# Designing a minibinder for a mycobacterial YbjN protein

The target is a YbjN domain-containing protein from Mycobacteriaceae.

Target sequence: MATLADRLAAVLAEVLAVDSEPDGALTVRHDGTLASLRVVPIADDLELVSLTQILGWDLPLTMTLRQRAAEQADLSQLGTVTLVEKDAESADAMLRYNFPGTGLTDDALRTLVLLVLAKGVDIRGVLTG

Starting minibinder: SIEELFERLDELQERYEEEEDEDILEEIDELVDELGDAMDDQADRLIEDYVEKHGELLAPLEEVYSPKEWAKFRRRLRRKFRRR

Predicted structure:
Amino acid sequence: MATLADRLAAVLAEVLAVDSEPDGALTVRHDGTLASLRVVPIADDLELVSLTQILGWDLPLTMTLRQRAAEQADLSQLGTVTLVEKDAESADAMLRYNFPGTGLTDDALRTLVLLVLAKGVDIRGVLTG
Amino acid sequence: SIEELFERLDELQERYEEEEDEDILEEIDELVDELGDAMDDQADRLIEDYVEKHGELLAPLEEVYSPKEWAKFRRRLRRKFRRR
Repeated sequence: MATLADRLAAVLAEVLAVDSEPDGALTVRHDGTLASLRVVPIADDLELVSLTQILGWDLPLTMTLRQRAAEQADLSQLGTVTLVEKDAESADAMLRYNFPGTGLTDDALRTLVLLVLAKGVDIRGVLTG
Repeated sequence: SIEELFERLDELQERYEEEEDEDILEEIDELVDELGDAMDDQADRLIEDYVEKHGELLAPLEEVYSPKEWAKFRRRLRRKFRRR
């Protein structure tokens, strides 16, 4: 019997480089970005996949960056874009998406995660261009 | 349904690979918006149904969305990025 976490690791390993972490999280690399995925059981029959993708490290915290991040957050339907301010001059940007993995087929899991990661790469281009 | 959205996405992606028509990319974008909404609605329904039946979740949503969890994953990824 394969858990959602095992299924997720297996389907992503078919198309991405996947590292299994000691706490059960998965780290994946996609097109120059890194993401972490974790399975969180929140009910007997509901497990969420929690995905965090880094869109940029140490970005200059300008009004342009703030405006672009806010616009991308408003446009995104697969997750949300946030800036983590490190100080007055710099921030990290990330895409955060939680979705119910219970009931999704292996193909749907793979497709959804790849769509999210691809959107994250696109958003990174907007934020850093 | 969510299954139908994924089937439609597969069909559009296959057509785009064959035709390379930019109008297909716009259709895909619209379908991804619908998928995001459908996934959020499904999560809300499942959470509401479980809480109605059992009174509470197995884990607080704050543990899924907590600032400490976000910081943990971000710090882990930054270490992996800098090792390269």

All structures and outcomes below come from computer models, and none has been checked in the lab.

## Trial 1: M39L/D40N/W70Y

M39L/D40N/W70Y is predicted to improve binding and becomes the current lead. The binder's Y70 trades tryptophan's contacts with target T52 and R96 for V84 and a hydrogen bond to D92, while keeping M94. Binder N40 hydrogen-bonds to target Y97, which the aspartate only grazed, and to the Q77 backbone. Binder L39 shifts from target F99, P100 and L104 to L112. The new hydrogen bonds may help, though no mutation can be credited alone.

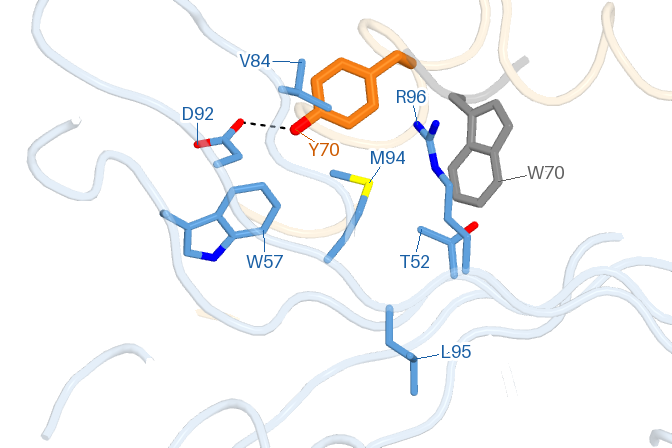
W70Y near target V84, D92 and M94, with the old side chain gray, the new one orange and target residues blue. Dashes in these pictures mark polar contacts in a single prediction; the discussion ignores those that don't recur across predictions.

## Trial 2: L35V/R76H/K80N

L35V/R76H/K80N is predicted to bind far more weakly, with no reliable pose, and is dropped. In the current lead, binder L35 hardly meets the target, but R76 forms salt bridges with target E21 and D23, and K80 with D19 and E21. Removing both positive charges from this acidic patch may be too much.

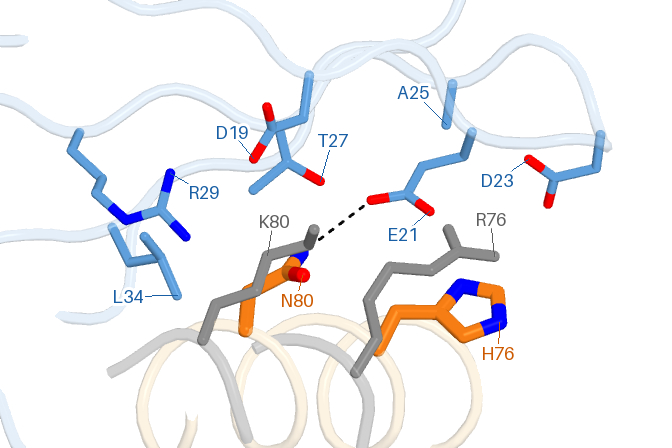
K80N and R76H beside target D19, E21 and D23.

## Trial 3: I47K/V64T

I47K/V64T is predicted to impair binding severely. The binder's I47 rests against target I42 and L46, and its V64 against target V40. Both replacements make hydrophobic contacts more polar, but the modelled complex is too uncertain to show which matters.

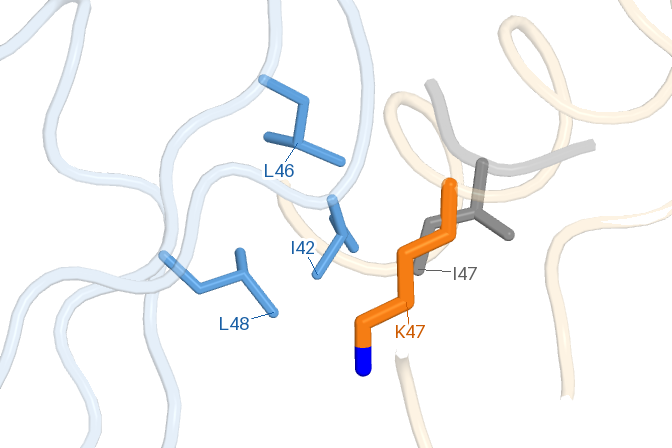
I47K near target I42, L46 and L48, with the variant laid onto the earlier design's pose.

## Trial 4: R76W/R78F

With R76W/R78F, predicted binding is much worse. Binder W76 still reaches target E21 and adds T27, but cannot form salt bridges. Binder R78 lay against target W57 and paired with D58, whereas F78 loses the pairing and only brushes W57. Arginine probably suits that spot because it offers both a flat surface and a charge.

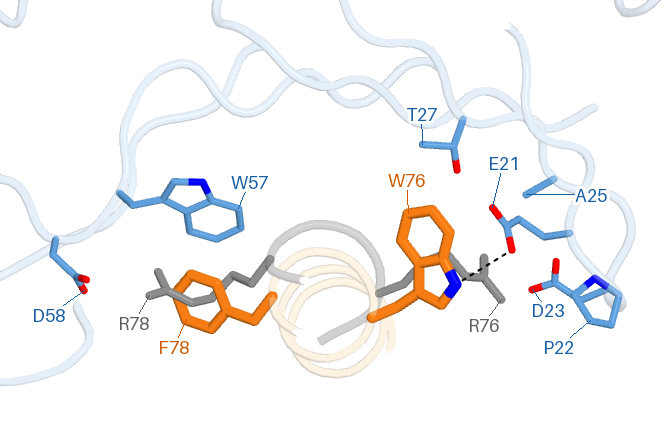
R76W and R78F with target E21, D23, W57 and D58.

## Trial 5: L61I/F73Q/R83Y

L61I/F73Q/R83Y is predicted to bind worse. Binder Q73 hydrogen-bonds to target S36 but gives up phenylalanine's contact with T52, and I61 loses leucine's contact with target N98. Binder position 83 stays clear of the target either way. The new hydrogen bond may not repay the lost packing.

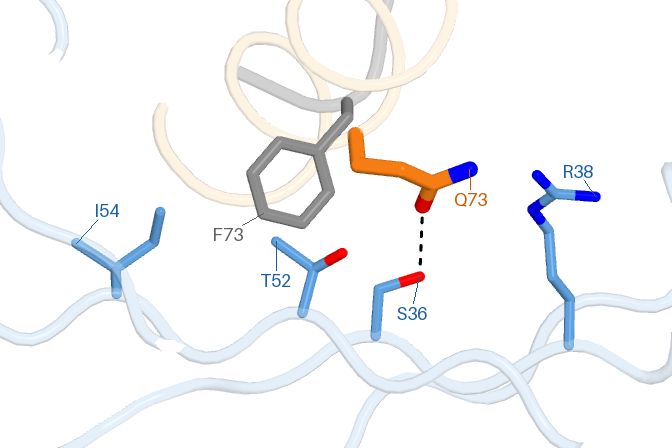
F73Q among target S36, R38, T52 and I54.

## Trial 6: L58Q/Y70W/K72R

L58Q/Y70W/K72R also weakens predicted binding. Binder Q58 keeps leucine's contacts and adds a hydrogen bond to target D44, while R72 preserves the salt bridge to target D23. The clearest loss is at binder position 70, where tryptophan no longer hydrogen-bonds to target D92, though that need not be the cause.

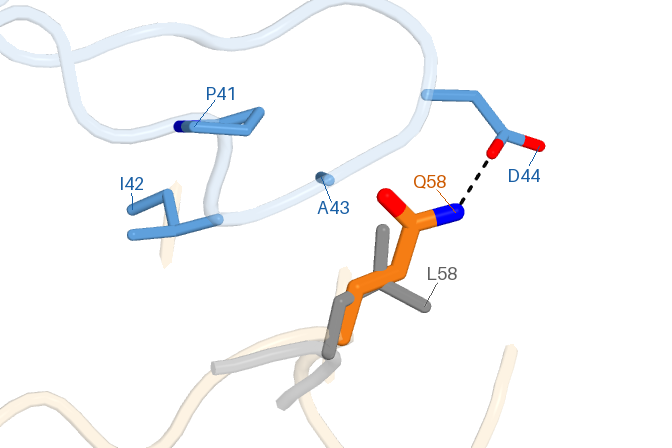
L58Q alongside target I42, A43 and D44.

## Trial 7: Y50N/E69D/R76N

Y50N/E69D/R76N leaves predicted binding about the same, so the current lead stays. Binder N50 keeps target A43 but loses D44, D69 loses the salt bridge to target R38, and N76 lets go of target E21 and D23. These salt bridges appear dispensable, although new hydrogen bonds from the backbone of binder V64 and Y65 may compensate.

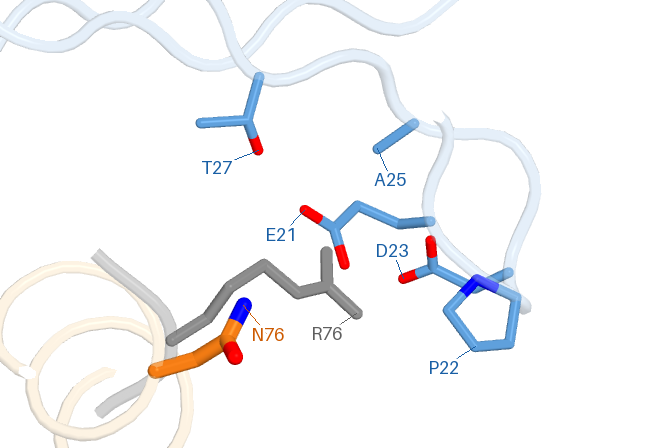
R76N near target E21 and D23.

## Trial 8: I47Y/V64A/L77I

I47Y/V64A/L77I is predicted to bind much more weakly. Binder Y47 moves from target I42 and L46 to L48, and the small A64 loses target V40. Binder I77 retains target L34 and W57 but not T27 or A35. Branching close to the backbone may keep isoleucine from filling this site.

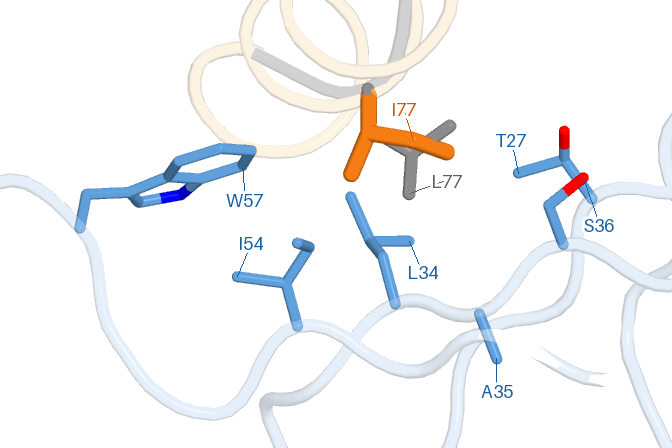
L77I among target T27, L34, A35 and W57.

## Trial 9: L58F/L77N/F81Y

For L58F/L77N/F81Y, the prediction is far weaker binding and no trustworthy placement. In the current lead, binder L58 lies along target I42, A43 and D44, while L77 and F81 both touch target L34. Putting a polar asparagine into the largely hydrophobic site around L34 and W57 is one plausible cause.

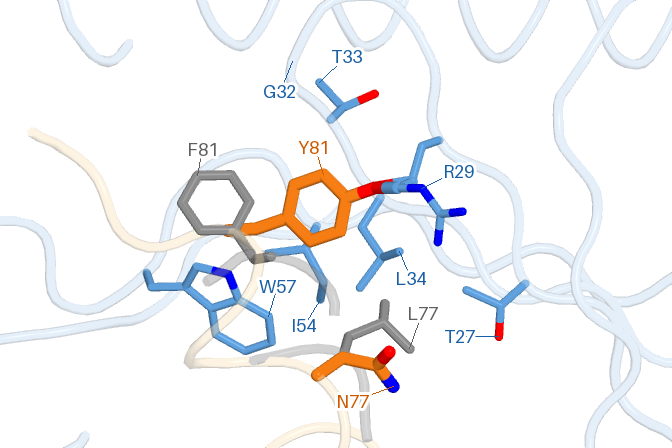
L77N and F81Y near target T27, L34 and W57.

## Trial 10: G36A/I47K

G36A/I47K is predicted to impair binding greatly, and its position on the target is uncertain. Binder G36 lightly touches target Q77, L78 and Y97, so even a methyl group might crowd the approach. Its effect cannot be separated from that of replacing binder I47, which contacts target I42 and L46.

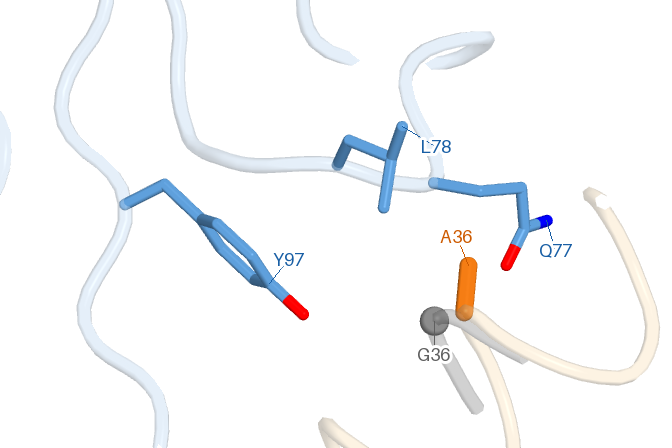
G36A facing target Q77, L78 and Y97.

## Trial 11: Y50L/R78H

Y50L/R78H is predicted to bind far worse, again without a dependable pose. The binder's Y50 covers target A43 and D44, and R78 engages target W57 and D58. Since position 50 accepted asparagine in trial 7, suspicion falls more on the short, mostly neutral histidine at 78.

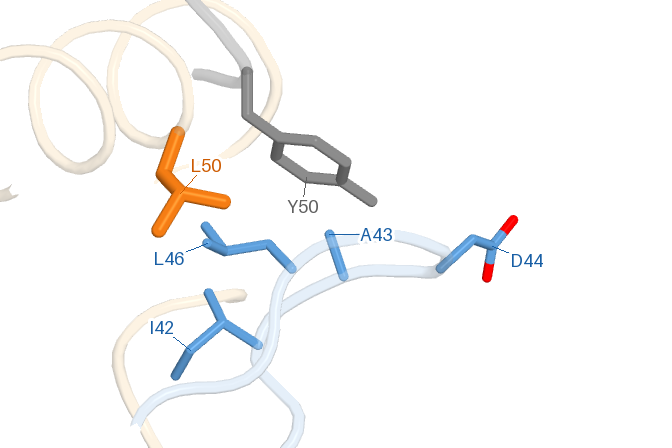
Y50L beside target A43 and D44.

## Trial 12: I47L/R76Y

Predicted binding falls sharply with I47L/R76Y, and no convincing complex emerges. Leucine reshapes the binder's contact with target I42 and L46, while tyrosine replaces the charge facing target E21 and D23. Asparagine was tolerated at binder position 76, so ring bulk is a likelier problem than lost charge, but the contacts cannot settle it.

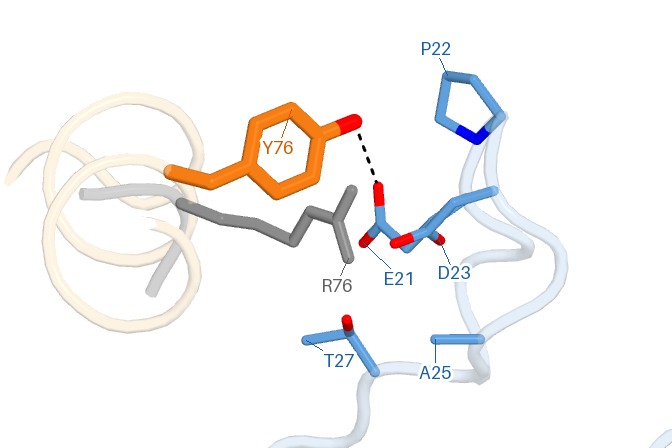
R76Y near target E21, D23 and T27.

## Trial 13: F6I/K80W

F6I/K80W is predicted to weaken binding greatly, leaving the pose unresolved. Binder F6 sits against A108, T111 and L112 on a target helix, and K80 pairs with target D19 and E21. Shrinking the first side chain and making the second bulky and neutral could disturb both patches.

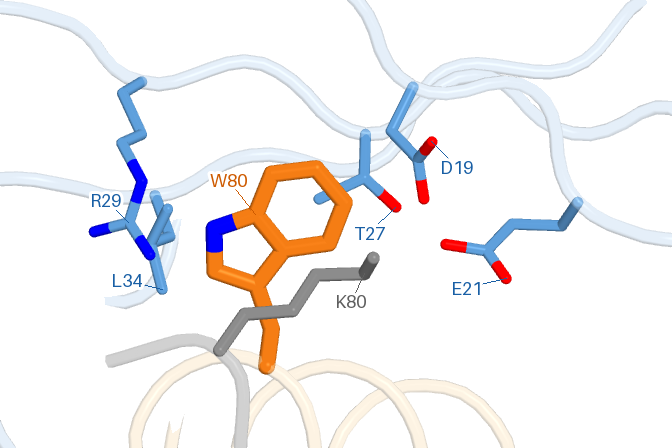
K80W beside target D19, E21 and T27.

## Trial 14: L58P/L77M

L58P/L77M is predicted to bind far more tightly and becomes the current lead. Binder M77 keeps target T27, L34, A35 and W57 and adds S36, suggesting that a flexible, unbranched chain fits this surface well.

In the binder's loop, P58 gives up the backbone hydrogen bond to target I42 and the contacts with A43 and D44, packing against V40 and I42. Proline may also stiffen the loop. Nearby, binder L46 and Y50 settle on target I42, and I47 now meets target L48. Either mutation could drive the gain.

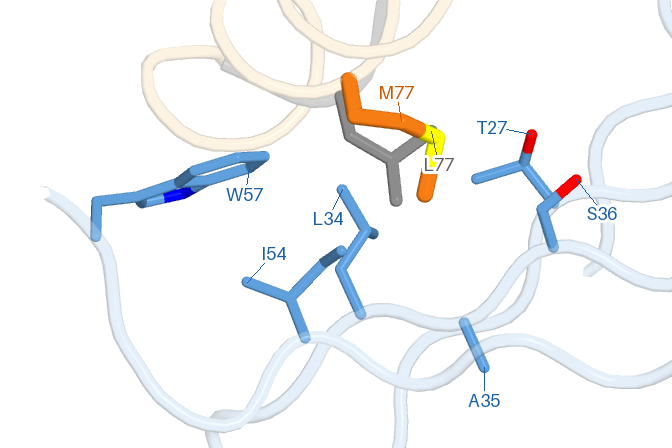
L77M among target T27, L34, A35, S36 and W57.

## Trial 15: I47K/Y65E/F81Q

I47K/Y65E/F81Q is predicted to improve binding further and is carried forward as the current lead. Binder E65 forms a salt bridge with target R96, where tyrosine only skimmed T82. Binder Q81 exchanges packing on target L34 for a hydrogen bond to W57.

Binder K47 keeps target L48 and reaches N98. This mutation was part of two much weaker predictions, but position 47 now faces different residues, which may suit lysine's long chain and polar tip.

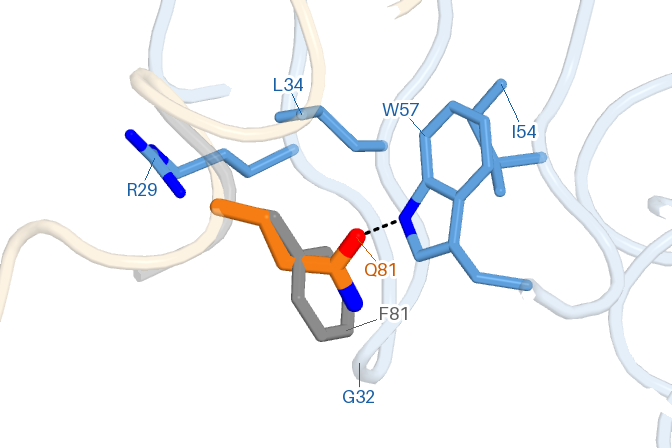
F81Q near target L34 and W57.

## Trial 16: A43N/Y70W/Q81F

A43N/Y70W/Q81F is predicted to bind much worse. Binder N43 presses on target L48, N98 and P100, which alanine hardly touched, and hydrogen-bonds to the N98 backbone. Binder W70 keeps the hydrogen bond to target D92 and adds W57, while F81 swaps its hydrogen bond to W57 for L34 packing. These contacts do not readily explain so large a drop.

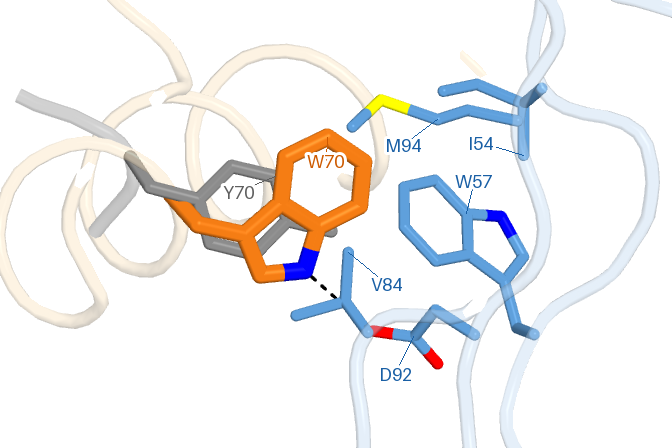
Y70W among target W57, V84, D92 and M94.

## Trial 17: N40F/Q81R

With N40F/Q81R, the binder is predicted to bind more weakly. Its F40 cannot make asparagine's hydrogen bonds to target Q77 and Y97, and its R81 loses the bond to target W57, making only glancing contact. Both sites seem to prefer a neutral amide.

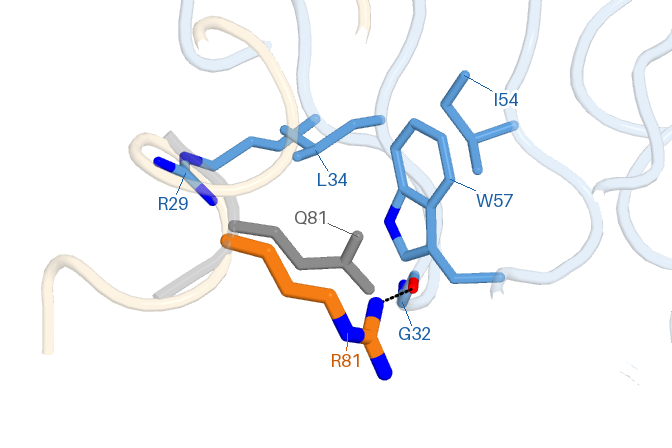
Q81R near target R29, L34 and W57.

## Trial 18: A43E/P58F/K80R

A43E/P58F/K80R is predicted to impair binding severely. Binder E43 brings a charge against target L48, N98 and P100, F58 loses target V40, and R80 keeps the salt bridge to target E21 but not D19. Binder N40 also loses its hydrogen bonds, hinting that the larger side chains displace that helix.

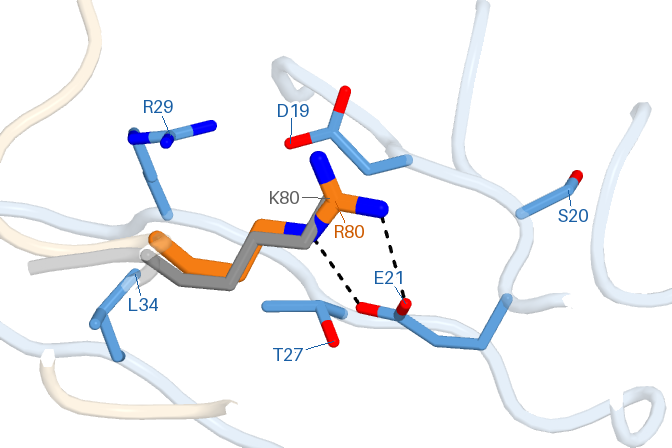
K80R with target D19, E21, T27 and R29.

## Trial 19: G36P/L46I/R76T

G36P/L46I/R76T is predicted to bind far more weakly. Binder I46 moves from target I42 to target L46 and P100, and T76 loses the hydrogen bond arginine now makes to target S36. Binder P36 touches target Q77 and L78, but neighboring binder V32 and D33 lose those contacts. Proline may distort this helix.

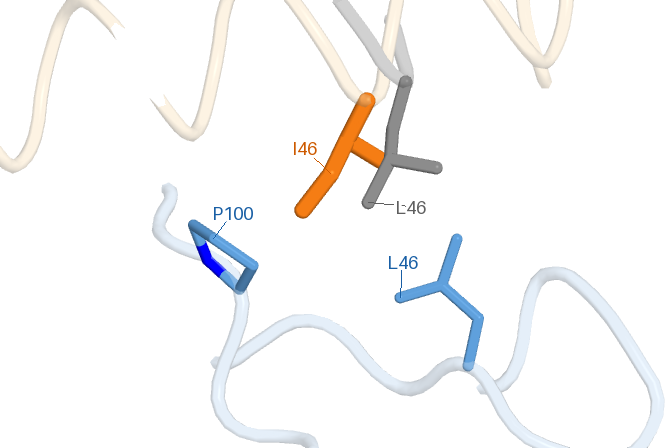
L46I near target L46 and P100, with the old binder laid onto the new pose.

## The final design

The best design comes from trial 15 and carries M39L/D40N/I47K/L58P/Y65E/W70Y/L77M/F81Q. It is predicted to bind much more tightly than the start, with a confidently modelled interface.

Final sequence: SIEELFERLDELQERYEEEEDEDILEEIDELVDELGDALNDQADRLKEDYVEKHGELPAPLEEVESPKEYAKFRRRMRRKQRRR

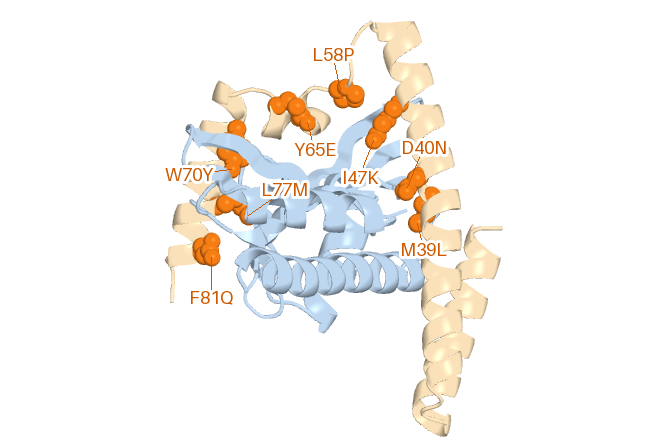
The final complex, with the target pale blue, the binder pale orange and side chains that differ from the start as orange spheres.

## What this target wants

Every trial combined mutations, so preferences at single positions are inferences. On the binder's last helix, the predictions favor flexible, hydrophobic M77 against target L34 and W57, aromatic F73 over T52 and I54, and Y70 hydrogen-bonding to D92. Around these, they favor positive R74 and R78 near target D58, K80 between D19 and E21, and the amide of Q81 beside W57.

Elsewhere, the predictions favor hydrophobic binder F6 and L39 on target L112, and L46 and P58 around target I42. Binder N40 supplies hydrogen bonds to target Q77 and Y97, while V64 and the acidic E65 meet target R96. Lysine at binder position 47 is favored only in the later arrangement, facing target L48 and N98.

The predictions argue against enlarging binder G36 or A43, shortening or adding polarity to V64, replacing R78 or K80, and placing aromatic rings at 58 or 76. Extra contacts alone do not guarantee better predicted binding.